A protein surface that mixes nonpolar side chains with charged groups and exposed backbone poses a difficult chemical problem. Burying the nonpolar parts releases water at a profit, but burying their polar neighbors is costly unless the binder replaces the hydrogen bonds they lose. The site considered here, on ribosome-binding factor A from Bdellovibrionales, was a surface of this kind, and the binder was an 84-residue helical miniprotein.

Target sequence: MTESHRVARIERELYQLVSEFLQYQMPEVLPAFVSVTATEVSPDLKHGRVYFRLVGDKETCAETEAALSEYRKDFQNHVAKNLKTKFCPVLKFLFGRVDQLDPVDEMLMNLKKGRKS

Starting binder sequence: SDIFDEIIDFLEKVHAVKKANPNMSPRLKRKSYKLAFRLQQATNRAANLMAAGESTEEIEEEIYEIMEEIEEHLEEIEEDAAAQ

Modelled complex:
């Protein structure tokens, strides 16, 4: 009970800090739209997962994933400086599957499919 | 031809411009996606209204406005490419 409340609090703090870095402290403009959808912290507090959702076409999302991964240590450092715990979880980035085609490609596919003669 | 045929022709033009400019800046890539997404939402609404037998006049006006914004964006892409 007390351990689950502590984990939940740390998950919320992690979410806030990662979102803050993403929005205000990223050194470059990302080509896809990115949001943090969830964070998870292991019960032993040693590991953290940051779930990103990317909105863009497949190529643009891949570029954005590479950029986020390049800055993973910067995210880690920001969290380590500001997380109110003795230990900072080691962060892993997980990217929401980008199942969507580029909106242009998706529209073309859908419109042509329904109107083929 | 109806509005959807016009949208298809327009999208082929957009696709060609994007293919010709694979190195556009991240800012322009994000803007391209946002405008295309707006067009997609409006197009889906038009299709839903048509399927329901309702008027599409207002949403068609919105679609044309979005397409004009996208044409301006395509010019911006070309200008950015020339400045590189």
């Amino acid at each position: 009970m007390t351990e689950s409340h502590r984990v939940a609090r740390i998950e919320r703090e992690l979410y806030q800090l990662v979102s803050e870095f993403l929005q205000y402290q990223m050194p470059e403009v990302l080509p896809a739209f990115v949001s943090v959808t969830a964070t998870e912290v292991s019960p032993d507090l040693k590991h953290g997962r940051v779930y990103f959702r990317l909105v863009g076409d497949k190529e643009t999302c891949a570029e954005t994933e590479a950029a986020l991964s390049e800055y993973r240590k910067d995210f880690q450092n920001h969290v380590a400086k500001n997380l109110k715990t003795k230990f900072c979880p080691v962060l892993k980035f997980l990217f929401g599957r980008v199942d969507q085609l580029d909106p242009v490609d998706e529209m073309l596919m859908n419109l042509k499919k329904g109107r083929k003669s | 031809s109806d509005i959807f045929d016009e949208i298809i022709d327009f999208l082929e033009k957009v696709h060609a411009v994007k293919k010709a400019n694979p190195n556009m800046s991240p800012r322009l890539k994000r803007k391209s996606y946002k405008l295309a997404f707006r067009l997609q939402q409006a197009t889906n609404r038009a299709a839903n209204l048509m399927a329901a037998g309702e008027s599409t006049e207002e949403i068609e006006e919105e679609i044309y406005e979005i397409m004009e914004e996208i044409e301006e964006h395509l010019e911006e892409i070309e200008e950015d490419a020339a400045a590189q």

All structures and changes in binding described here were predicted by computation, and none was measured. Each mutant was made from the incumbent, the best design up to that point, and compared with it. Mutations always refer to the binder. The starting design, which was the first incumbent, could not be placed reliably on the target.

The first mutant, R30F + Q40F, ranked worse. Both mutations put aromatic rings in place of polar side chains on the binder's second helix. Neither parent nor mutant had a trustworthy bound structure, so contacts could not explain the decline.

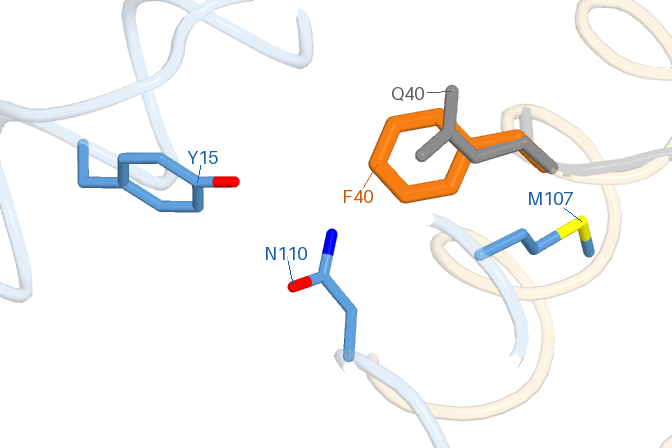
Q40F near target Y15, M107 and N110, with the old binder laid onto the new pose, the old side chain gray, the new one orange and target residues blue. In every panel, a dashed line is a polar contact in that particular model; the discussion ignores those that don't recur across predictions.

R30K left computed binding about the same. Lysine preserved the positive charge, the binder's placement remained uncertain, and the starting design stayed the incumbent.

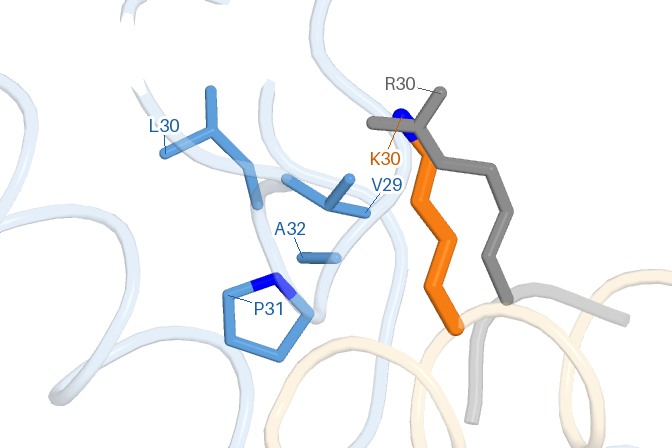
R30K beside target V29, L30, P31 and A32.

I7M + H15K was computed to be favorable and became the incumbent. A defined complex now emerged, with both new residues on the first helix. M7 grazed target L111, while K15 formed a salt bridge with target D105. Lysine is longer than histidine and more dependably charged, which plausibly suited that carboxylate, although the gain belonged to the pair.

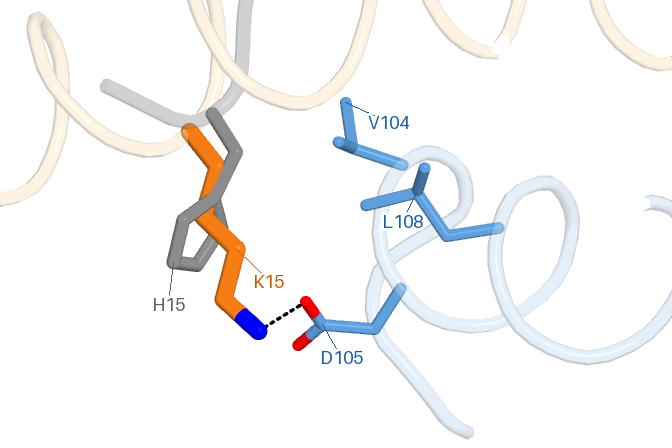
H15K with target V104, D105 and L108.

D2E made no appreciable difference to the ranking and was not kept. Near the start of the first helix, D2 had formed a salt bridge with target R115, whereas the longer glutamate found no lasting partner. That ion pair appeared to contribute little.

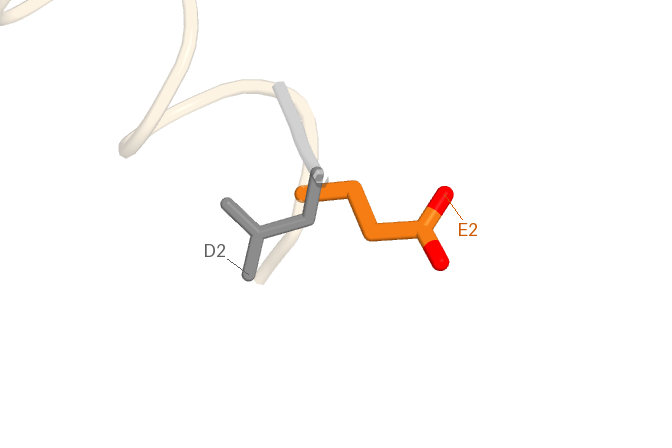
D2E, with the old binder laid onto the new pose and no target residue close enough to draw.

With A36Q, computed binding went up sharply, and the mutation was carried forward. Alanine on the second helix had touched target P103, and glutamine reached V104 as well. Other contacts shifted too. Binder P26 met target V29, R30 traded a hydrogen bond to the backbone of target A32 for a backbone-to-backbone bond with P31, and Y33 left target Q100 for the backbone of D57. Binder K29 lost its salt bridge with target E63. The benefit may therefore have come from reseating the helix as much as from the added local contact.

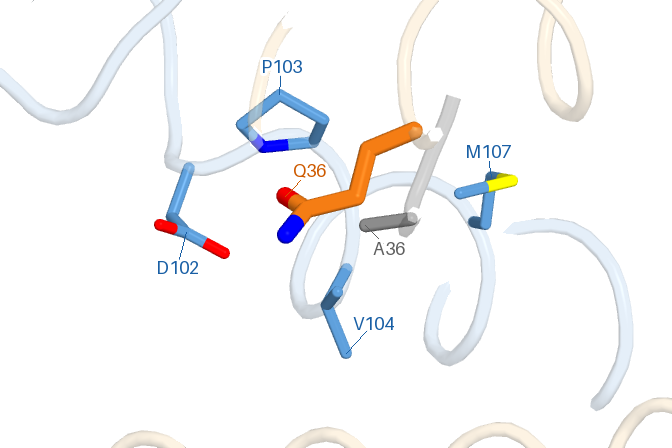
A36Q with target D102, P103, V104 and M107.

L11S + K34R ranked far worse. On the first helix, L11 had nestled among target V104, M107 and L108, and on the second, K34 had rested against target F33. The mutant could no longer be positioned with confidence. A small hydroxyl group is a poor substitute for leucine in a nonpolar cluster, making L11S the likelier cause, but the two mutations were not separated.

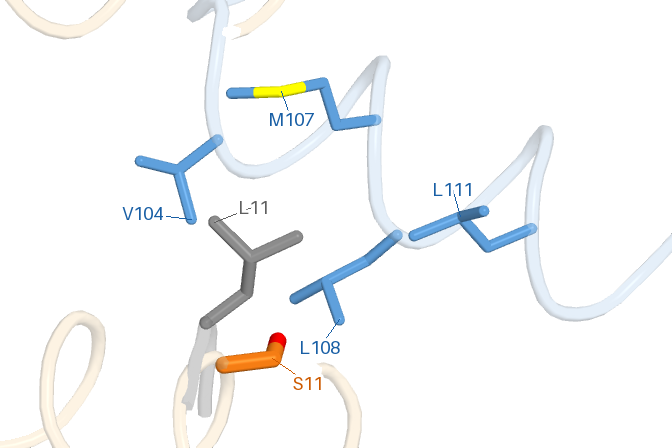
L11S, laid onto the earlier pose, with target V104, M107, L108 and L111.

Q36M + A46L was expected to hurt binding. Methionine kept the contacts with target P103 and V104 and added M107, while position 46, farther along the second helix, had no persistent contact as either residue. Binder M7 settled against target L111, but L11 lost target V104 and Q40 lost its hydrogen bond to target E106. The new nonpolar contacts apparently did not compensate, though neither mutation could be blamed alone.

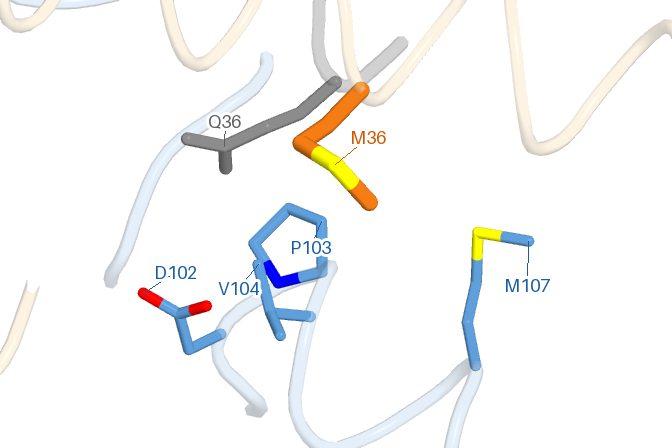
Q36M with target D102, P103, V104 and M107.

K18Y was computed to be unfavorable. The lysine, on the first helix, had paired with target D102, and tyrosine lay against target V104 instead. Binder M7 gained contact with target L111, and R30 gained a hydrogen bond to the backbone of target L30. The loss despite these additions suggested that charge pairing mattered more here than aromatic surface.

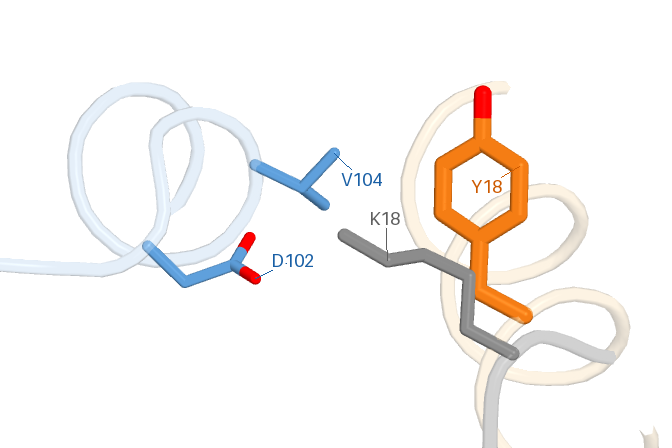
K18Y with target D102 and V104.

K15I was expected to reduce affinity greatly. It removed the salt bridge with target D105, and no reliable complex remained. Isoleucine offers a carboxylate neither charge nor a hydrogen bond, and this single mutation supported the view that K15 had contributed to the earlier gain from I7M + H15K.

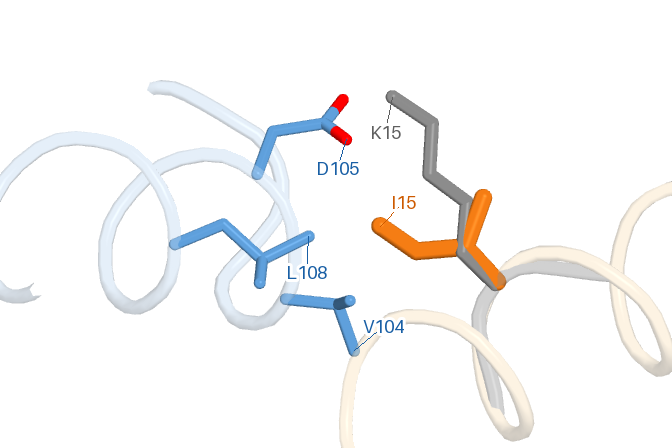
K15I, laid onto the earlier pose, with target V104, D105 and L108.

Computed binding fell steeply with Y33S. From the second helix, tyrosine had spanned target V55, G56, T60 and P103 while hydrogen bonding to D102 and the backbone of D57. Serine touched only target A32 and F33, and a contact gained between binder M7 and target L111 did not rescue it. Serine retained a hydroxyl but presumably lacked the ring needed to fill the space and deliver that group to its partners.

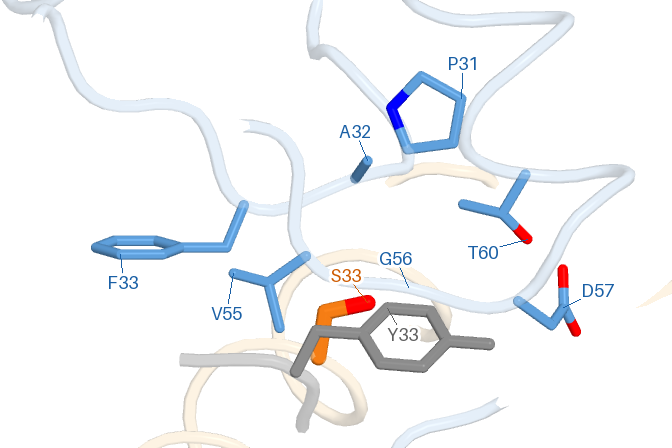
Y33S with target P31, A32, F33, V55, G56, D57 and T60.

R30D was computed to be strongly unfavorable. Arginine had lain against target A32, with its backbone bonded to that of P31, whereas the aspartate mutant had no dependable placement. A short, negatively charged side chain may have been too costly to strip of water beside this largely nonpolar loop.

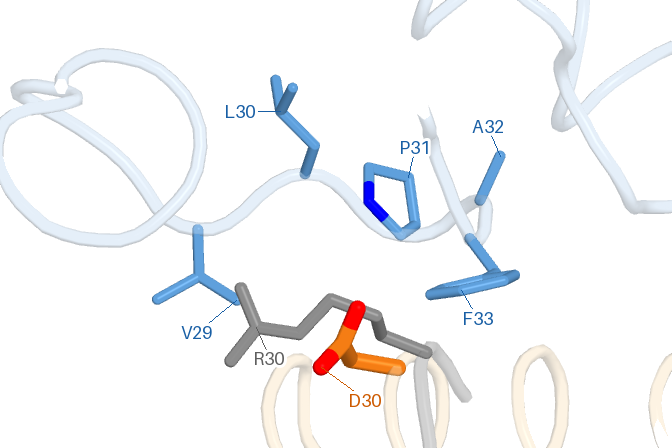
R30D, laid onto the earlier pose, with target V29, L30, P31, A32 and F33.

R30H ranked better and became the new incumbent. Histidine kept the backbone-to-backbone bond with target P31, added hydrogen bonds to the backbone of L30 and A32, and fitted against P31 and F33. Binder M7 also gained contact with target L111. A compact ring that can both donate and accept hydrogen bonds seemed well matched to a loop offering nonpolar side chains alongside free peptide groups.

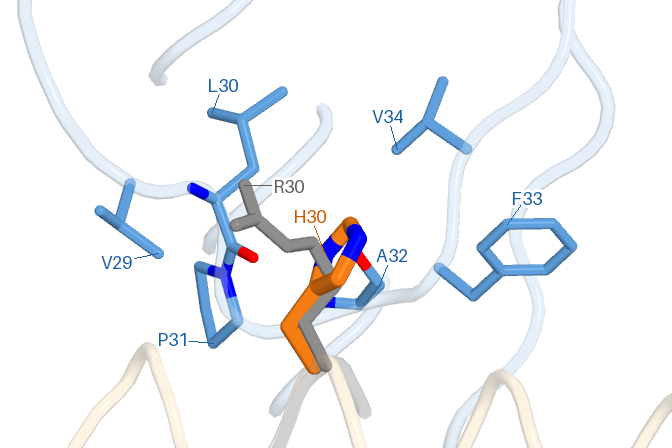
R30H with target V29, L30, P31, A32, F33 and V34.

Y33Q was expected to hurt binding badly. In the incumbent, tyrosine also bonded to the side chain of target D57. Glutamine merely brushed target P31, F33, G56, D57, T60 and P103, keeping none of tyrosine's hydrogen bonds, and binder F37 lost target R53. New contacts from binder D2 to target R115 and from H30 to target V29 were not enough. A flexible amide evidently could not stand in for the rigid phenol.

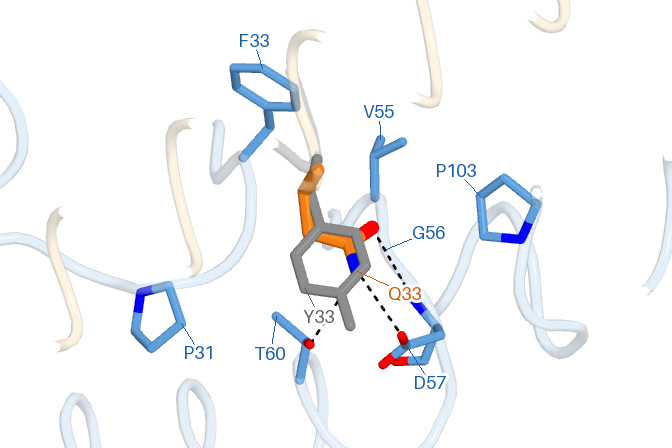
Y33Q with target P31, F33, V55, G56, D57, T60 and P103.

With F4Y + I8S, computed binding went down. Both residues on the first helix had covered target L111, and I8 had also touched K112. Y4 instead met target L108 and K112, hydrogen bonding to the latter, while S8 touched only L108. Binder E12 also lost its salt bridge with target K112. The more polar pair seemed to surrender more than its new hydrogen bond repaid.

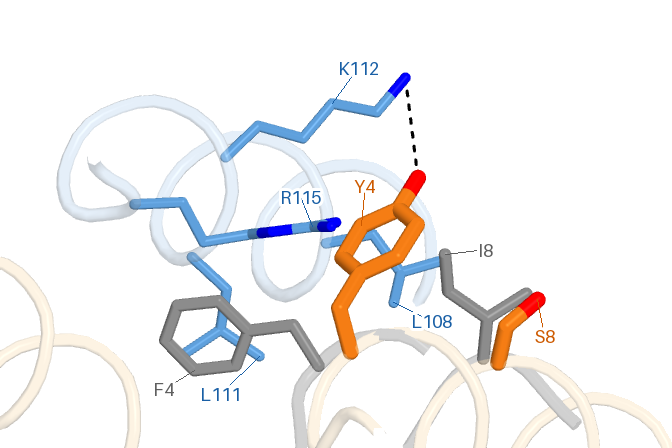
F4Y + I8S with target L108, L111, K112 and R115, the old binder laid onto the new pose.

H30K ranked much worse. Lysine retained only the backbone-to-backbone bond with target P31, which requires no particular side chain, and lost the ring's other contacts with the loop. Binder I8 gained target R115, but Y33 lost its bond to target D102 and F37 lost target R53. Lysine had been harmless here in the starting design, perhaps because that design had no settled interface to disturb.

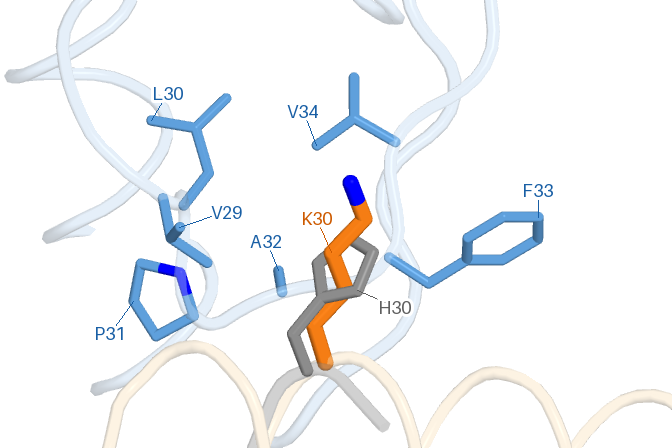
H30K with target V29, L30, P31, A32, F33 and V34.

S1W + Q40V was expected to reduce affinity substantially. At the binder's N-terminus, the backbone of S1 had bonded to target R115, and tryptophan held no stable contact. On the second helix, valine still touched target M107 but could not reproduce glutamine's hydrogen bond to E106. Either loss could have mattered, and valine's poor helix propensity may have added to the cost.

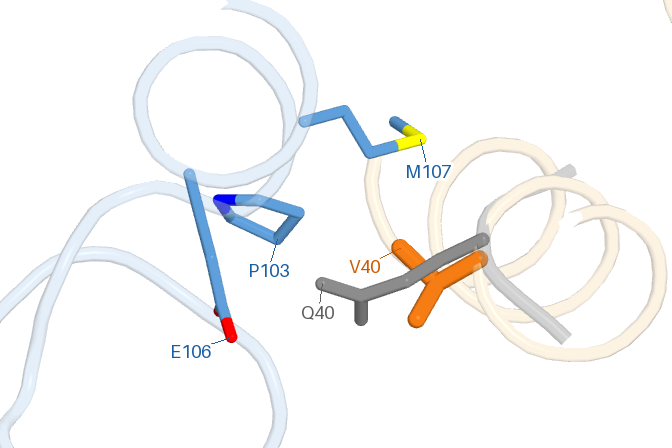
Q40V with target P103, E106 and M107.

F4Y + Y33I was computed to be highly unfavorable. Y4 stayed against target L111, as phenylalanine had, but I33 reached only target F33 and gave up tyrosine's whole network. Binder H30 gained target V29, while F37 again lost target R53. Given the serine and glutamine results, position 33 was the probable cause, suggesting that nonpolar bulk alone was also insufficient there.

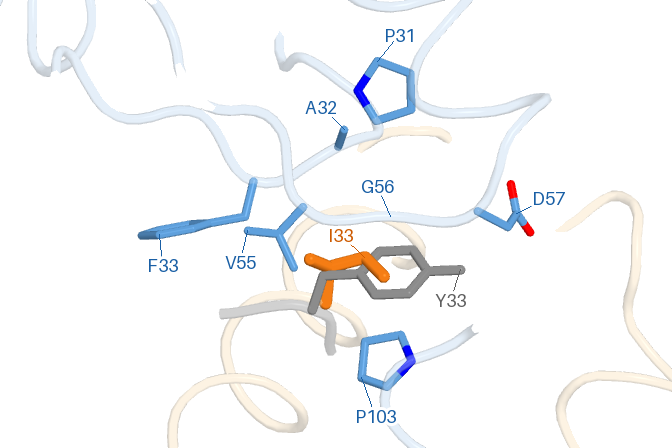
Y33I with target P31, A32, F33, V55, G56, D57 and P103.

Computed binding dropped markedly with H30F + T43W. H30 had engaged the target loop from L30 to F33, and T43, later in the second helix, had skimmed target M107 and L111. The mutant gave no credible bound structure. Phenylalanine lacks histidine's hydrogen-bonding nitrogens and tryptophan may have crowded the target helix, but these effects could not be told apart.

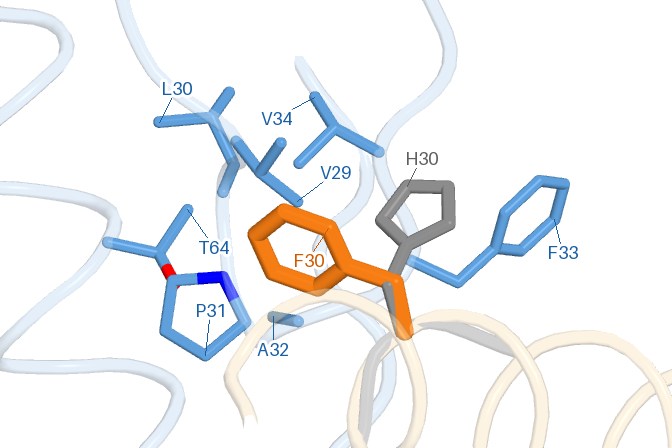
H30F, laid onto the earlier pose, with target V29 through V34 and T64.

A52S was computed to be roughly neutral and was not adopted. Neither side chain at this position on the second helix stayed in contact with the target, which was consistent with the unchanged ranking.

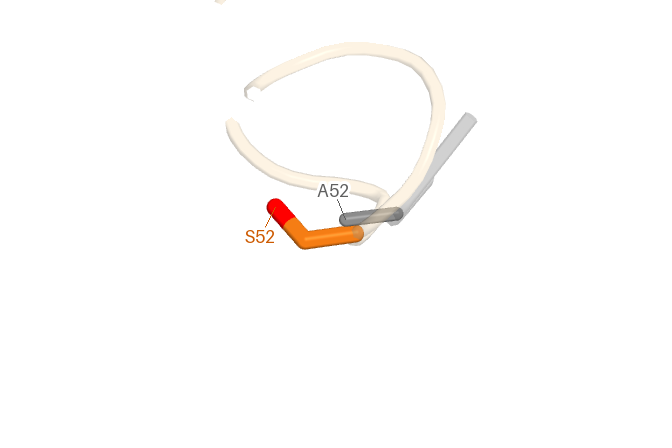
A52S, with no target residue close enough to draw.

The best design overall thus carried I7M + H15K + R30H + A36Q. It ranked far better than the start, and its interface was predicted with confidence.

Final binder sequence: SDIFDEMIDFLEKVKAVKKANPNMSPRLKHKSYKLQFRLQQATNRAANLMAAGESTEEIEEEIYEIMEEIEEHLEEIEEDAAAQ

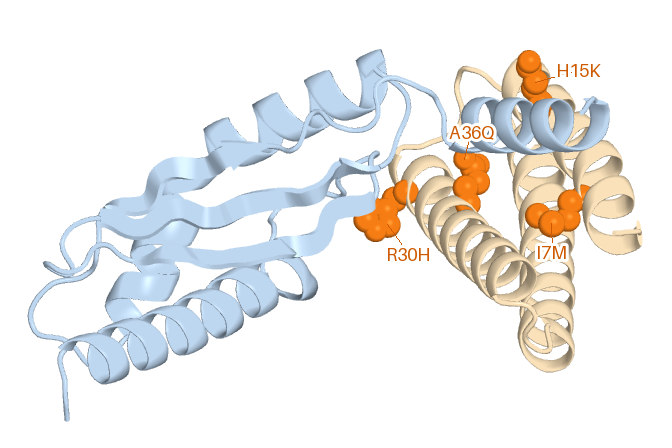
The whole final complex, with the target pale blue, the binder pale orange and side chains that differ from the start shown as orange spheres.

The predictions favored a nonpolar face with matching charges along the target's C-terminal helix. Binder F4, M7, I8, L11 and L39 covered target V104, M107, L108 and L111, although their individual contributions were not isolated. Lysines at binder positions 15 and 18 paired with target D105 and D102, and each outperformed an uncharged replacement. Binder D5 and E12 supplied the opposite charge for target R115 and K112.

On the second helix, the predictions favored side chains that combined close fit with hydrogen bonding: histidine at 30 for the target loop from L30 to F33, and tyrosine at 33 to cover target V55 and P103 while reaching D57 and D102. Glutamine was preferred at 36, against target P103 and V104, and was retained at 40, bonded to target E106, while binder F37 lay against target F33, R53 and V55. The changes to avoid, by these computations, were loss of either lysine, a charged residue in place of H30, and a nonaromatic residue in place of Y33, with more tentative evidence against shrinking L11 or I8 to serine.